# Exploring mutations in a minibinder against an archaeal winged helix protein

The target was an ArnR1-like winged helix-turn-helix domain-containing protein from Archaea.

Target sequence: MKLSKPQSLVLFLLGLFYSEYEKRFAGKPFKPFLNKVDFISFVRSAGLINKGVRALYKNLEFLEKNKLISYKGKSLYFTPKGRKHFNSVYRTVSPFIDVSLEFKTKNILRFLKPVQAKFEK

Starting minibinder sequence: DMSEFEYQYQMLKAHVAYLSLSLSDEELRERAKKFAESLSEEERKEYLANFEKALKEVREARAKQ

Here is the predicted structure of the unmutated complex.
Amino acid sequence: MKLSKPQSLVLFLLGLFYSEYEKRFAGKPFKPFLNKVDFISFVRSAGLINKGVRALYKNLEFLEKNKLISYKGKSLYFTPKGRKHFNSVYRTVSPFIDVSLEFKTKNILRFLKPVQAKFEK
Amino acid sequence: DMSEFEYQYQMLKAHVAYLSLSLSDEELRERAKKFAESLSEEERKEYLANFEKALKEVREARAKQ
Repeated sequence: MKLSKPQSLVLFLLGLFYSEYEKRFAGKPFKPFLNKVDFISFVRSAGLINKGVRALYKNLEFLEKNKLISYKGKSLYFTPKGRKHFNSVYRTVSPFIDVSLEFKTKNILRFLKPVQAKFEK
Repeated sequence: DMSEFEYQYQMLKAHVAYLSLSLSDEELRERAKKFAESLSEEERKEYLANFEKALKEVREARAKQ
């Protein structure tokens, strides 16, 4: 399956959050998830999508239909298939965008707190 | 349709937007300069110019919110 460039960009962003979350919470009893609304808000506030939120929702729907992500309520989950595609995308762009050789920042967790693992009930 | 250059720029901007959630502009610039030391002089100039443009765009987009 081939992703469009906008779809790859959305997958890349999702993968950045999810990969960092998994690193920070490896071995913890809590299941990580990402709130869909918060993710969309971040994408819009960063100026990454200029066509409005409907295009972003369509890209997320495509990723879900192709089983790269899954929803359980309002929570986004990265699938093993999605991780494989993220790793592929990351390797093709990392030589040109990697601004840090070490991710030892304490403050990345500040954003992740609103989207940290919670069971939706 | 997005060109290859626009795609790479948007990926850089996405990464900058992500890291800026936890890092100050000063910290981001320090890391960008350190990474750029591994590049040739011409590549370094291009990368740092694109980095600064991306950081400015992210900050401007957030200020409009």

Every complex described here was modeled, and every binding outcome was predicted rather than measured.

## 1. Y7->K

The first candidate changed binder Y7, a helix 1 residue that rested against target K5 and S8. In the prediction, the Y7->K variant seemed to bind far less strongly than the starting design, which remained the running best.

No reliable binding pose emerged. Lysine removed an aromatic surface and probably brought an unwelcome positive charge close to target K5.

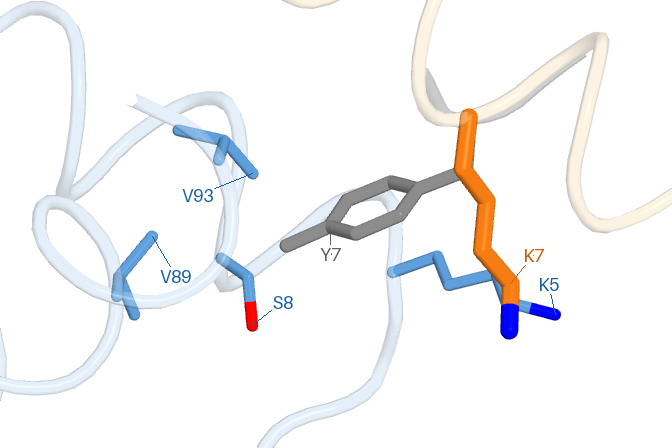
Y7->K overlaid on the earlier pose, with the old side chain in gray, the new one in orange, and target K5, S8, V89 and V93 in blue. The close-ups each come from a single predicted structure, whose polar contacts are dashed; some don't hold up in repeat predictions, and the text doesn't count them.

## 2. K13->F

Binder K13, also on helix 1, hydrogen-bonded to the backbone of target G47 and lay against L48. The predicted consequence of K13->F was weakened binding, and lysine stayed.

The variant could not be placed with confidence. Phenylalanine could in principle pack beside a leucine, but its ring cannot donate a hydrogen bond, which may explain the loss.

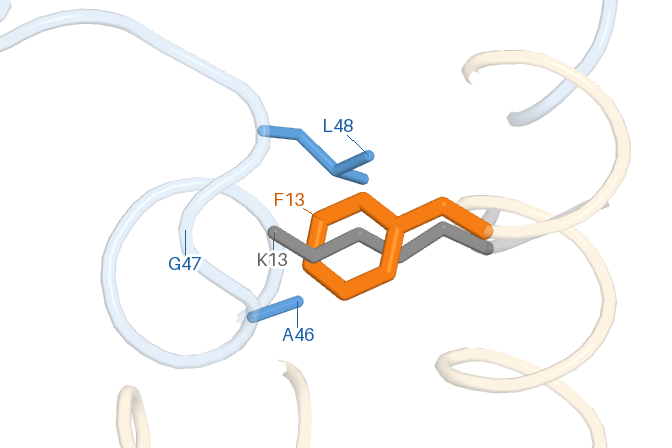
K13->F beside target A46, G47 and L48.

## 3. K13->Y/S22->F

This candidate replaced binder K13, the partner of target G47 and L48, along with S22 on helix 1, which only grazed target N107 and I108. Against the target, the K13->Y/S22->F variant was predicted to perform worse than the running best, and it was dropped.

Its pose was uncertain. A rigid tyrosine may have missed the backbone that flexible lysine reached, though the added bulk at position 22 could also have been responsible.

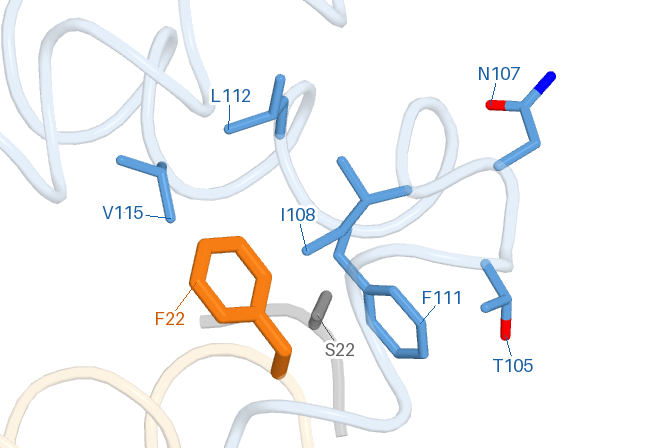
S22->F near target N107, I108 and F111.

## 4. K13->Y/A14->W

Here the same mutation of binder K13 accompanied one at its neighbor A14, whose methyl group nestled against target F12 and L48. The computed verdict on K13->Y/A14->W was greatly reduced binding, so neither mutation was kept.

Modeling gave no trustworthy complex. The drop exceeded that of the previous candidate, which shared K13->Y, suggesting that tryptophan was too large for the space around position 14.

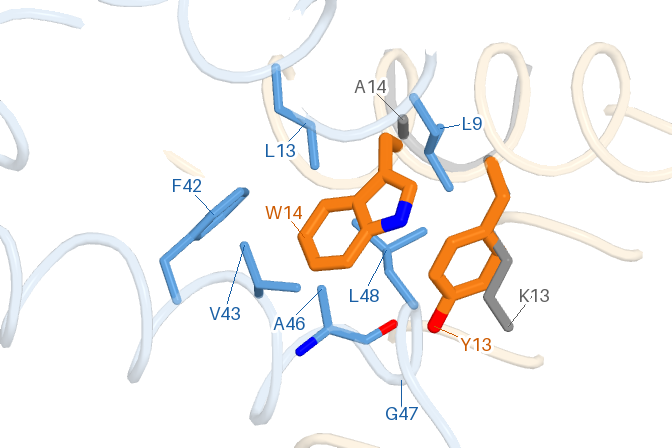
K13->Y/A14->W overlaid on the earlier pose, among target L9, L13, F42, G47 and L48.

## 5. Y47->V

On helix 3, binder Y47 leaned against target F96. Y47->V left the predicted affinity for the target about as it was, and the running best retained tyrosine.

Valine only brushed F96. Binder Q8 gained a hydrogen bond to the backbone of target S94, while binder R31 lost its bond to the target E102 backbone and binder F35 lost contact with target D98. The large ring at position 47 appeared dispensable.

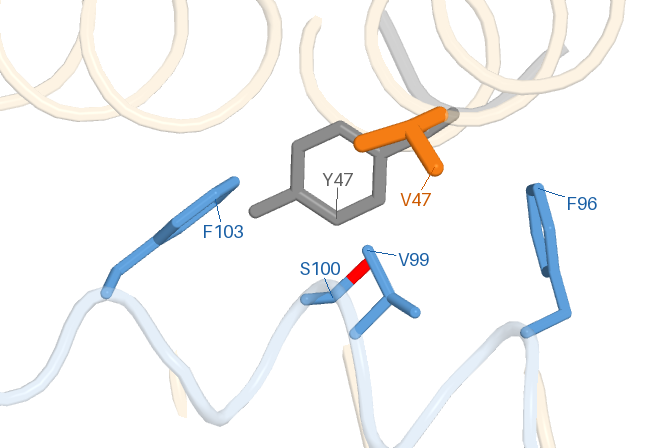
Y47->V near target F96, V99, S100 and F103, with the old binder overlaid on the new pose.

## 6. A14->K

This candidate altered only binder A14, the small residue facing target F12 and L48. The binder bearing A14->K was predicted to stick to the target far worse than the running best, and it was discarded.

No dependable pose was found. Lysine would have pushed a long, charged side chain into a tight hydrophobic site. Together with the tryptophan candidate, this suggested that position 14 needed to stay small.

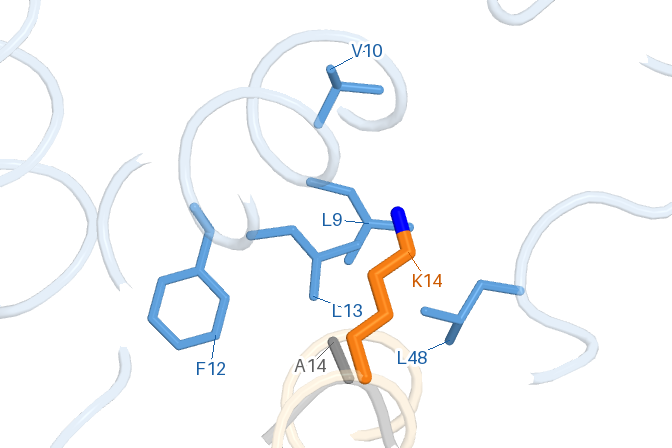
A14->K overlaid on the earlier pose, among target L9, F12, L13 and L48.

## 7. Y18->D

Binder Y18 on helix 1 touched target L16, F17 and I108 and hydrogen-bonded to the L16 backbone. As modeled, the Y18->D variant seemed to bind less strongly than the running best and was set aside.

The complex was too uncertain to reveal new contacts. Short, charged aspartate was probably a poor substitute for a ring covering nonpolar side chains.

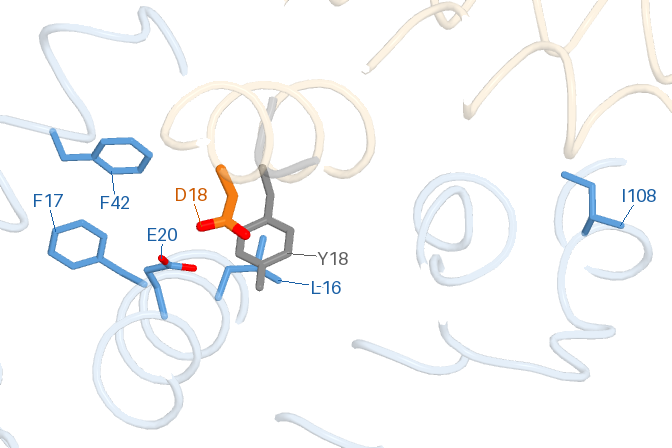
Y18->D with target L16, F17, E20, F42 and I108.

## 8. F35->Y

Binder F35 on helix 2 sat against target D98, and this mutation added a hydroxyl to its ring. The predicted consequence of F35->Y was strengthened binding, making this candidate the running best.

Y35 rested on target P95, while binder R31 lost its hydrogen bond to the backbone of target E102. A ring with a polar tip may have better suited this target loop, with its backbone groups and nearby aspartate, although the contacts did not clearly explain the gain.

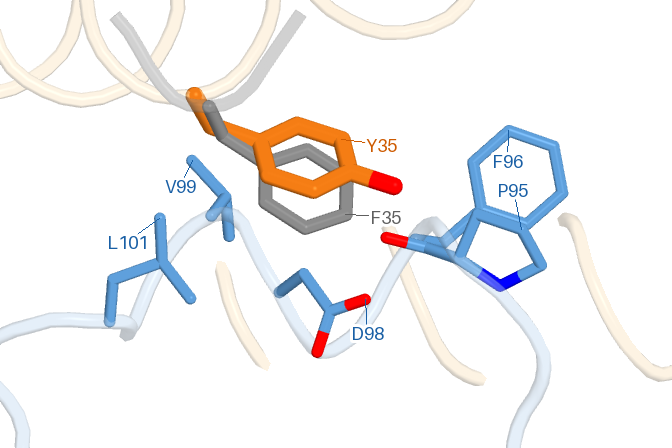
F35->Y beside target P95, F96 and D98.

## 9. M2->D/S22->I

Binder M2, in the N-terminal loop, touched target K5 and P6 and hydrogen-bonded to K5 through its own backbone. Binder S22 had no persistent partner. Against the target, the M2->D/S22->I variant performed far worse than the running best in the prediction and was not kept.

It lacked a credible pose. Losing methionine's nonpolar packing may have outweighed any attraction between aspartate and K5, or branched isoleucine may have fitted helix 1 poorly. The effects could not be separated.

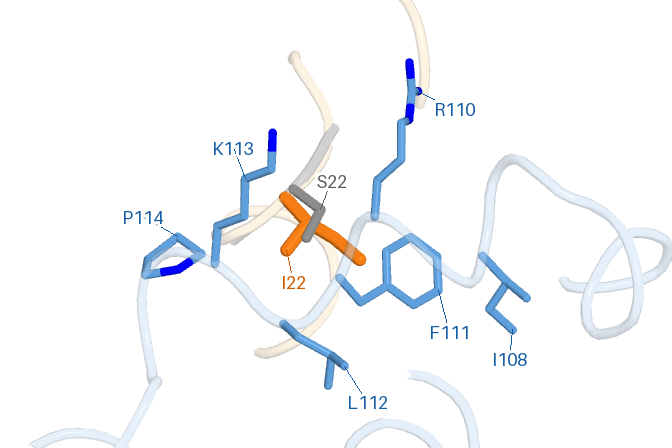
S22->I overlaid on the earlier pose, near target I108, R110 and F111.

## 10. Y7->K/M11->F

Binder Y7 contacted target K5 and S8, while M11, a helical turn away, fitted among target S8, L9, F12 and V93. The computed verdict on Y7->K/M11->F was reduced binding, leaving the running best in place.

The binder shifted on the target. K7 made no lasting contact, and F11 instead met target L13, F42 and L101. Binder M2 lost its hydrogen bond to target K5, and binder Q10 and L12 parted from target L9 and F96, respectively. The ring may have encouraged the shift, but Y7->K had been harmful alone, so M11->F could not be assigned the blame.

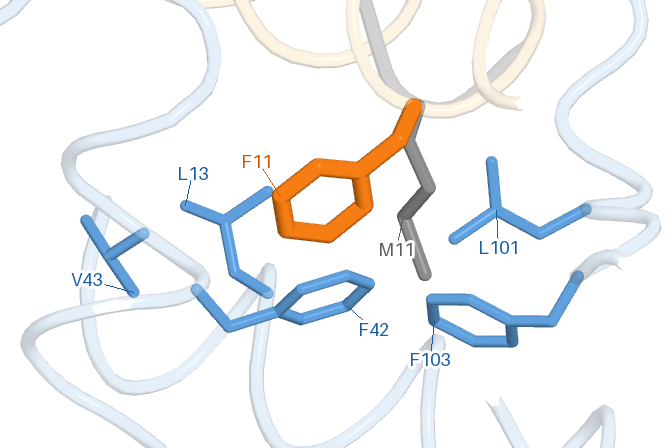
M11->F near target L13, F42 and L101, with the old binder overlaid on the new pose.

## 11. L21->Y

Late in helix 1, binder L21 lay against target F17 and F42. L21->Y weakened the predicted affinity for the target, so leucine was retained.

Tyrosine kept F42, reached target N107 and F111, and formed a backbone hydrogen bond to target T105. Binder A14 also picked up target L13. However, the F17 contact disappeared. Compact, nonpolar leucine probably fitted this aromatic patch better, and the new contacts did not compensate.

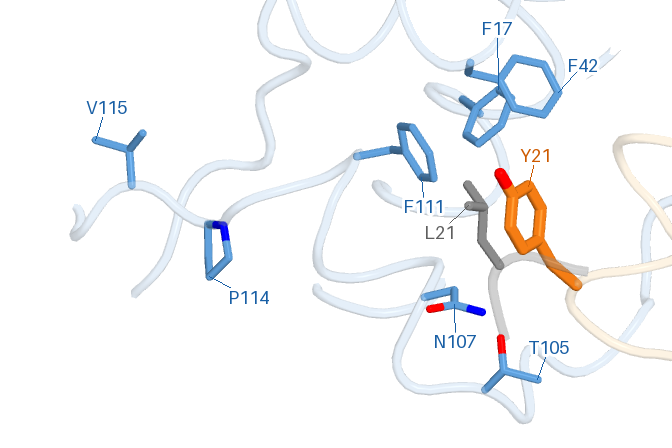
L21->Y among target F17, F42, T105, N107 and F111.

## 12. Q8->R/A61->S

Binder Q8 on helix 1 touched target V93, and binder A61 on helix 3 touched target A46. The binder bearing Q8->R/A61->S was predicted to stick better than the running best, and both mutations were carried forward alongside F35->Y.

R8 lay against target F96. S61 kept the A46 contact and hydrogen-bonded to the backbones of target S45 and G47. Binder L12 moved from target F96 to I97, binder A14 and H15 gained target L13 and D98, respectively, and binder Q10 lost target L9.

Serine plausibly helped by satisfying backbone groups with little added bulk, and arginine often pairs well with aromatic rings. Neither mutation was tested alone.

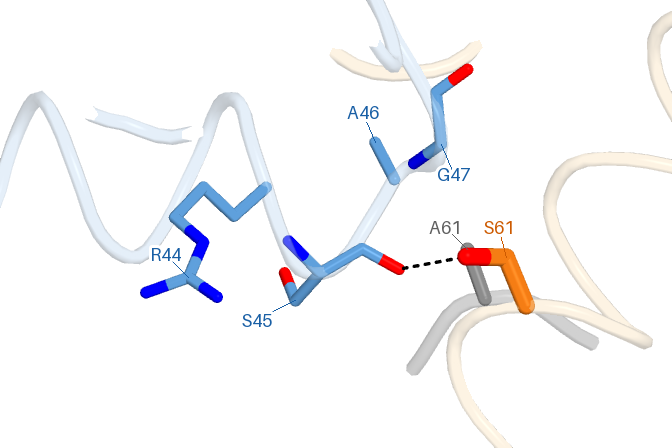
A61->S beside target R44, S45, A46 and G47.

## 13. K13->I/S61->D

Binder K13 and S61 both hydrogen-bonded to the backbone of target G47. K13 also touched target L48, while S61 engaged target S45 and A46. In the prediction, the K13->I/S61->D variant seemed to bind far less strongly than the running best, and it was rejected.

No convincing pose resulted. Neither isoleucine nor charged aspartate has a side chain that donates hydrogen bonds, so the pair likely loosened the hold on this stretch of target backbone.

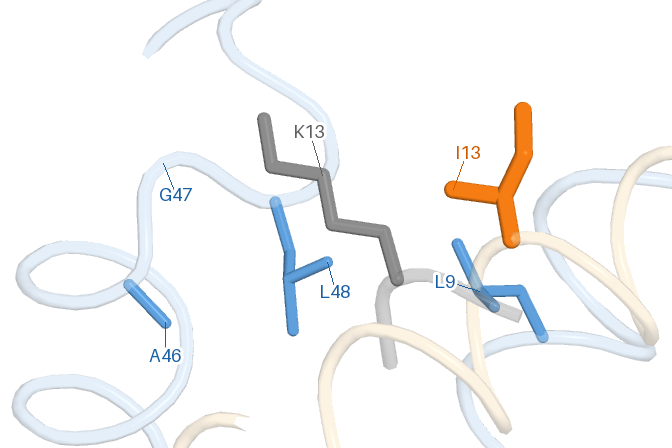
K13->I overlaid on the earlier pose, near target L9, A46, G47 and L48.

## 14. H15->K/Y18->F

On helix 1, binder H15 contacted target L16, I97 and D98 and hydrogen-bonded to the D98 backbone. Binder Y18 covered target L16, F17 and F103 and bonded to the L16 backbone. The predicted consequence of H15->K/Y18->F was roughly preserved binding, and the running best did not change.

K15 kept I97, formed a salt bridge with D98 and hydrogen-bonded to target Y90. F18 lost the hydrogen bond but retained the packing and added target E20. Binder Q10 and A14 gained target L9 and F12, respectively, while binder R31 lost its bond to target S100. The ring at position 18 probably mattered more than its hydroxyl, although gains and losses may have canceled.

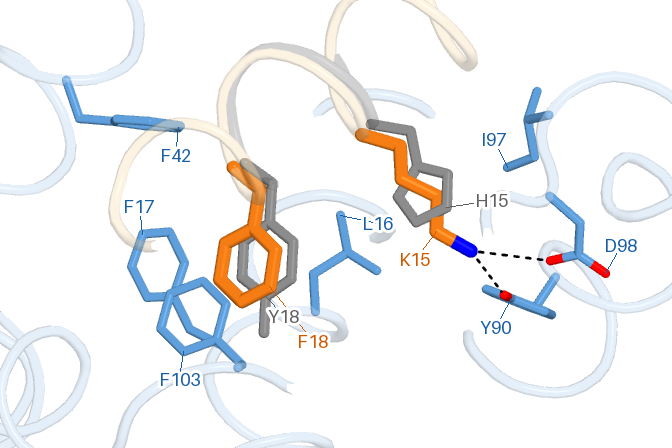
H15->K/Y18->F with target L16, F17, Y90, I97, D98 and F103.

## 15. R8->L/S22->T

Binder R8 rested on target F96, and binder S22 by now touched target F103 and K104. Against the target, the R8->L/S22->T variant was predicted to perform worse than the running best and was not adopted.

L8 contacted target V93 and F96, while T22 met target N107 instead of serine's partners. Binder Q10 regained target L9, but binder H15 lost its packing against target D98. Either the loss of arginine's charged group or the branching at position 22 could have caused the decline.

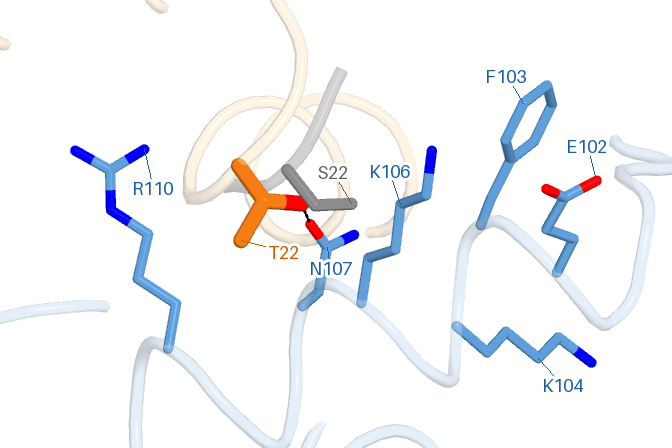
S22->T near target F103, K104 and N107.

## 16. D1->S/F5->E

Neither binder D1, in the N-terminal loop, nor F5, on helix 1, had a stable contact with the target. The computed verdict on D1->S/F5->E was improved binding, and this candidate became the running best.

The new residues made no stable target contacts either. Binder M2 gained target P6, and binder H15 traded packing against target D98 for F12. Binder Y7 lost target V93, and binder Y35 lost a hydrogen bond to the target P95 backbone. These changes did not explain the gain, which may have been an indirect effect of replacing an exposed hydrophobic ring or moving a negative charge.

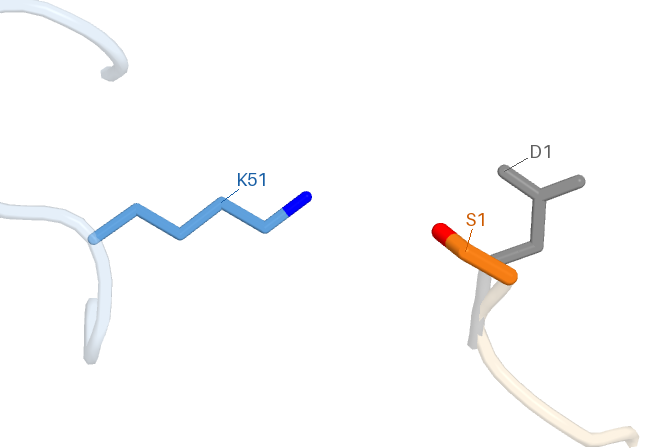
D1->S with target K51.

## The resulting design and what the target favored

The best design overall carried D1->S/F5->E/Q8->R/F35->Y/A61->S. It was predicted to bind far better than the starting design, and its interface was modeled with confidence.

Final sequence: SMSEEEYRYQMLKAHVAYLSLSLSDEELRERAKKYAESLSEEERKEYLANFEKALKEVRESRAKQ

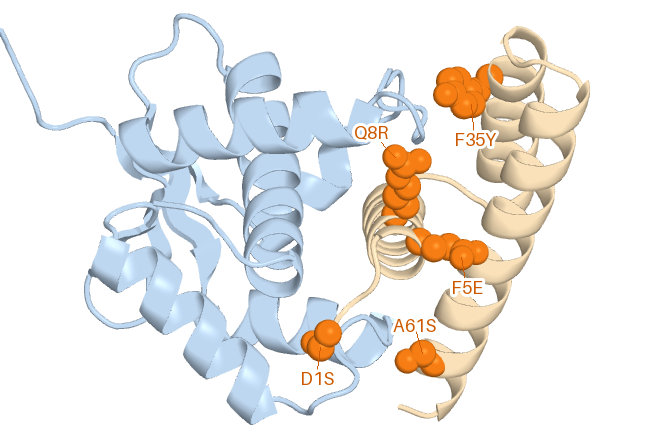
The whole final complex, with the target in pale blue, the binder in pale orange, and side chains that differ from the start as orange spheres.

The predictions favored a binder whose helix 1 covered the target's hydrophobic surface with closely fitting side chains. Binder M11 met target L9, F12 and V93, and a small A14 fitted against target L9, L13 and L48. Tyrosine suited position 7 beside target K5 and S8, an aromatic ring suited position 18 over target L16, F17 and F103, and leucine suited position 21 against target F17, F42 and F111.

Around this core, the predictions favored hydrogen bond donors for the target backbone at S45 and G47, supplied by binder K13 and S61. They also favored binder Y35 near target P95 and D98, the only improvement isolated to a single mutation. Support for binder R8 against target F96, for a small serine at 22, for S61, and for polar S1 and E5 came only from paired mutations.

The changes to avoid, according to these models, were large residues at binder position 14, lysine at 7, aspartate at 18, tyrosine at 21, and aromatic or aliphatic replacements for K13.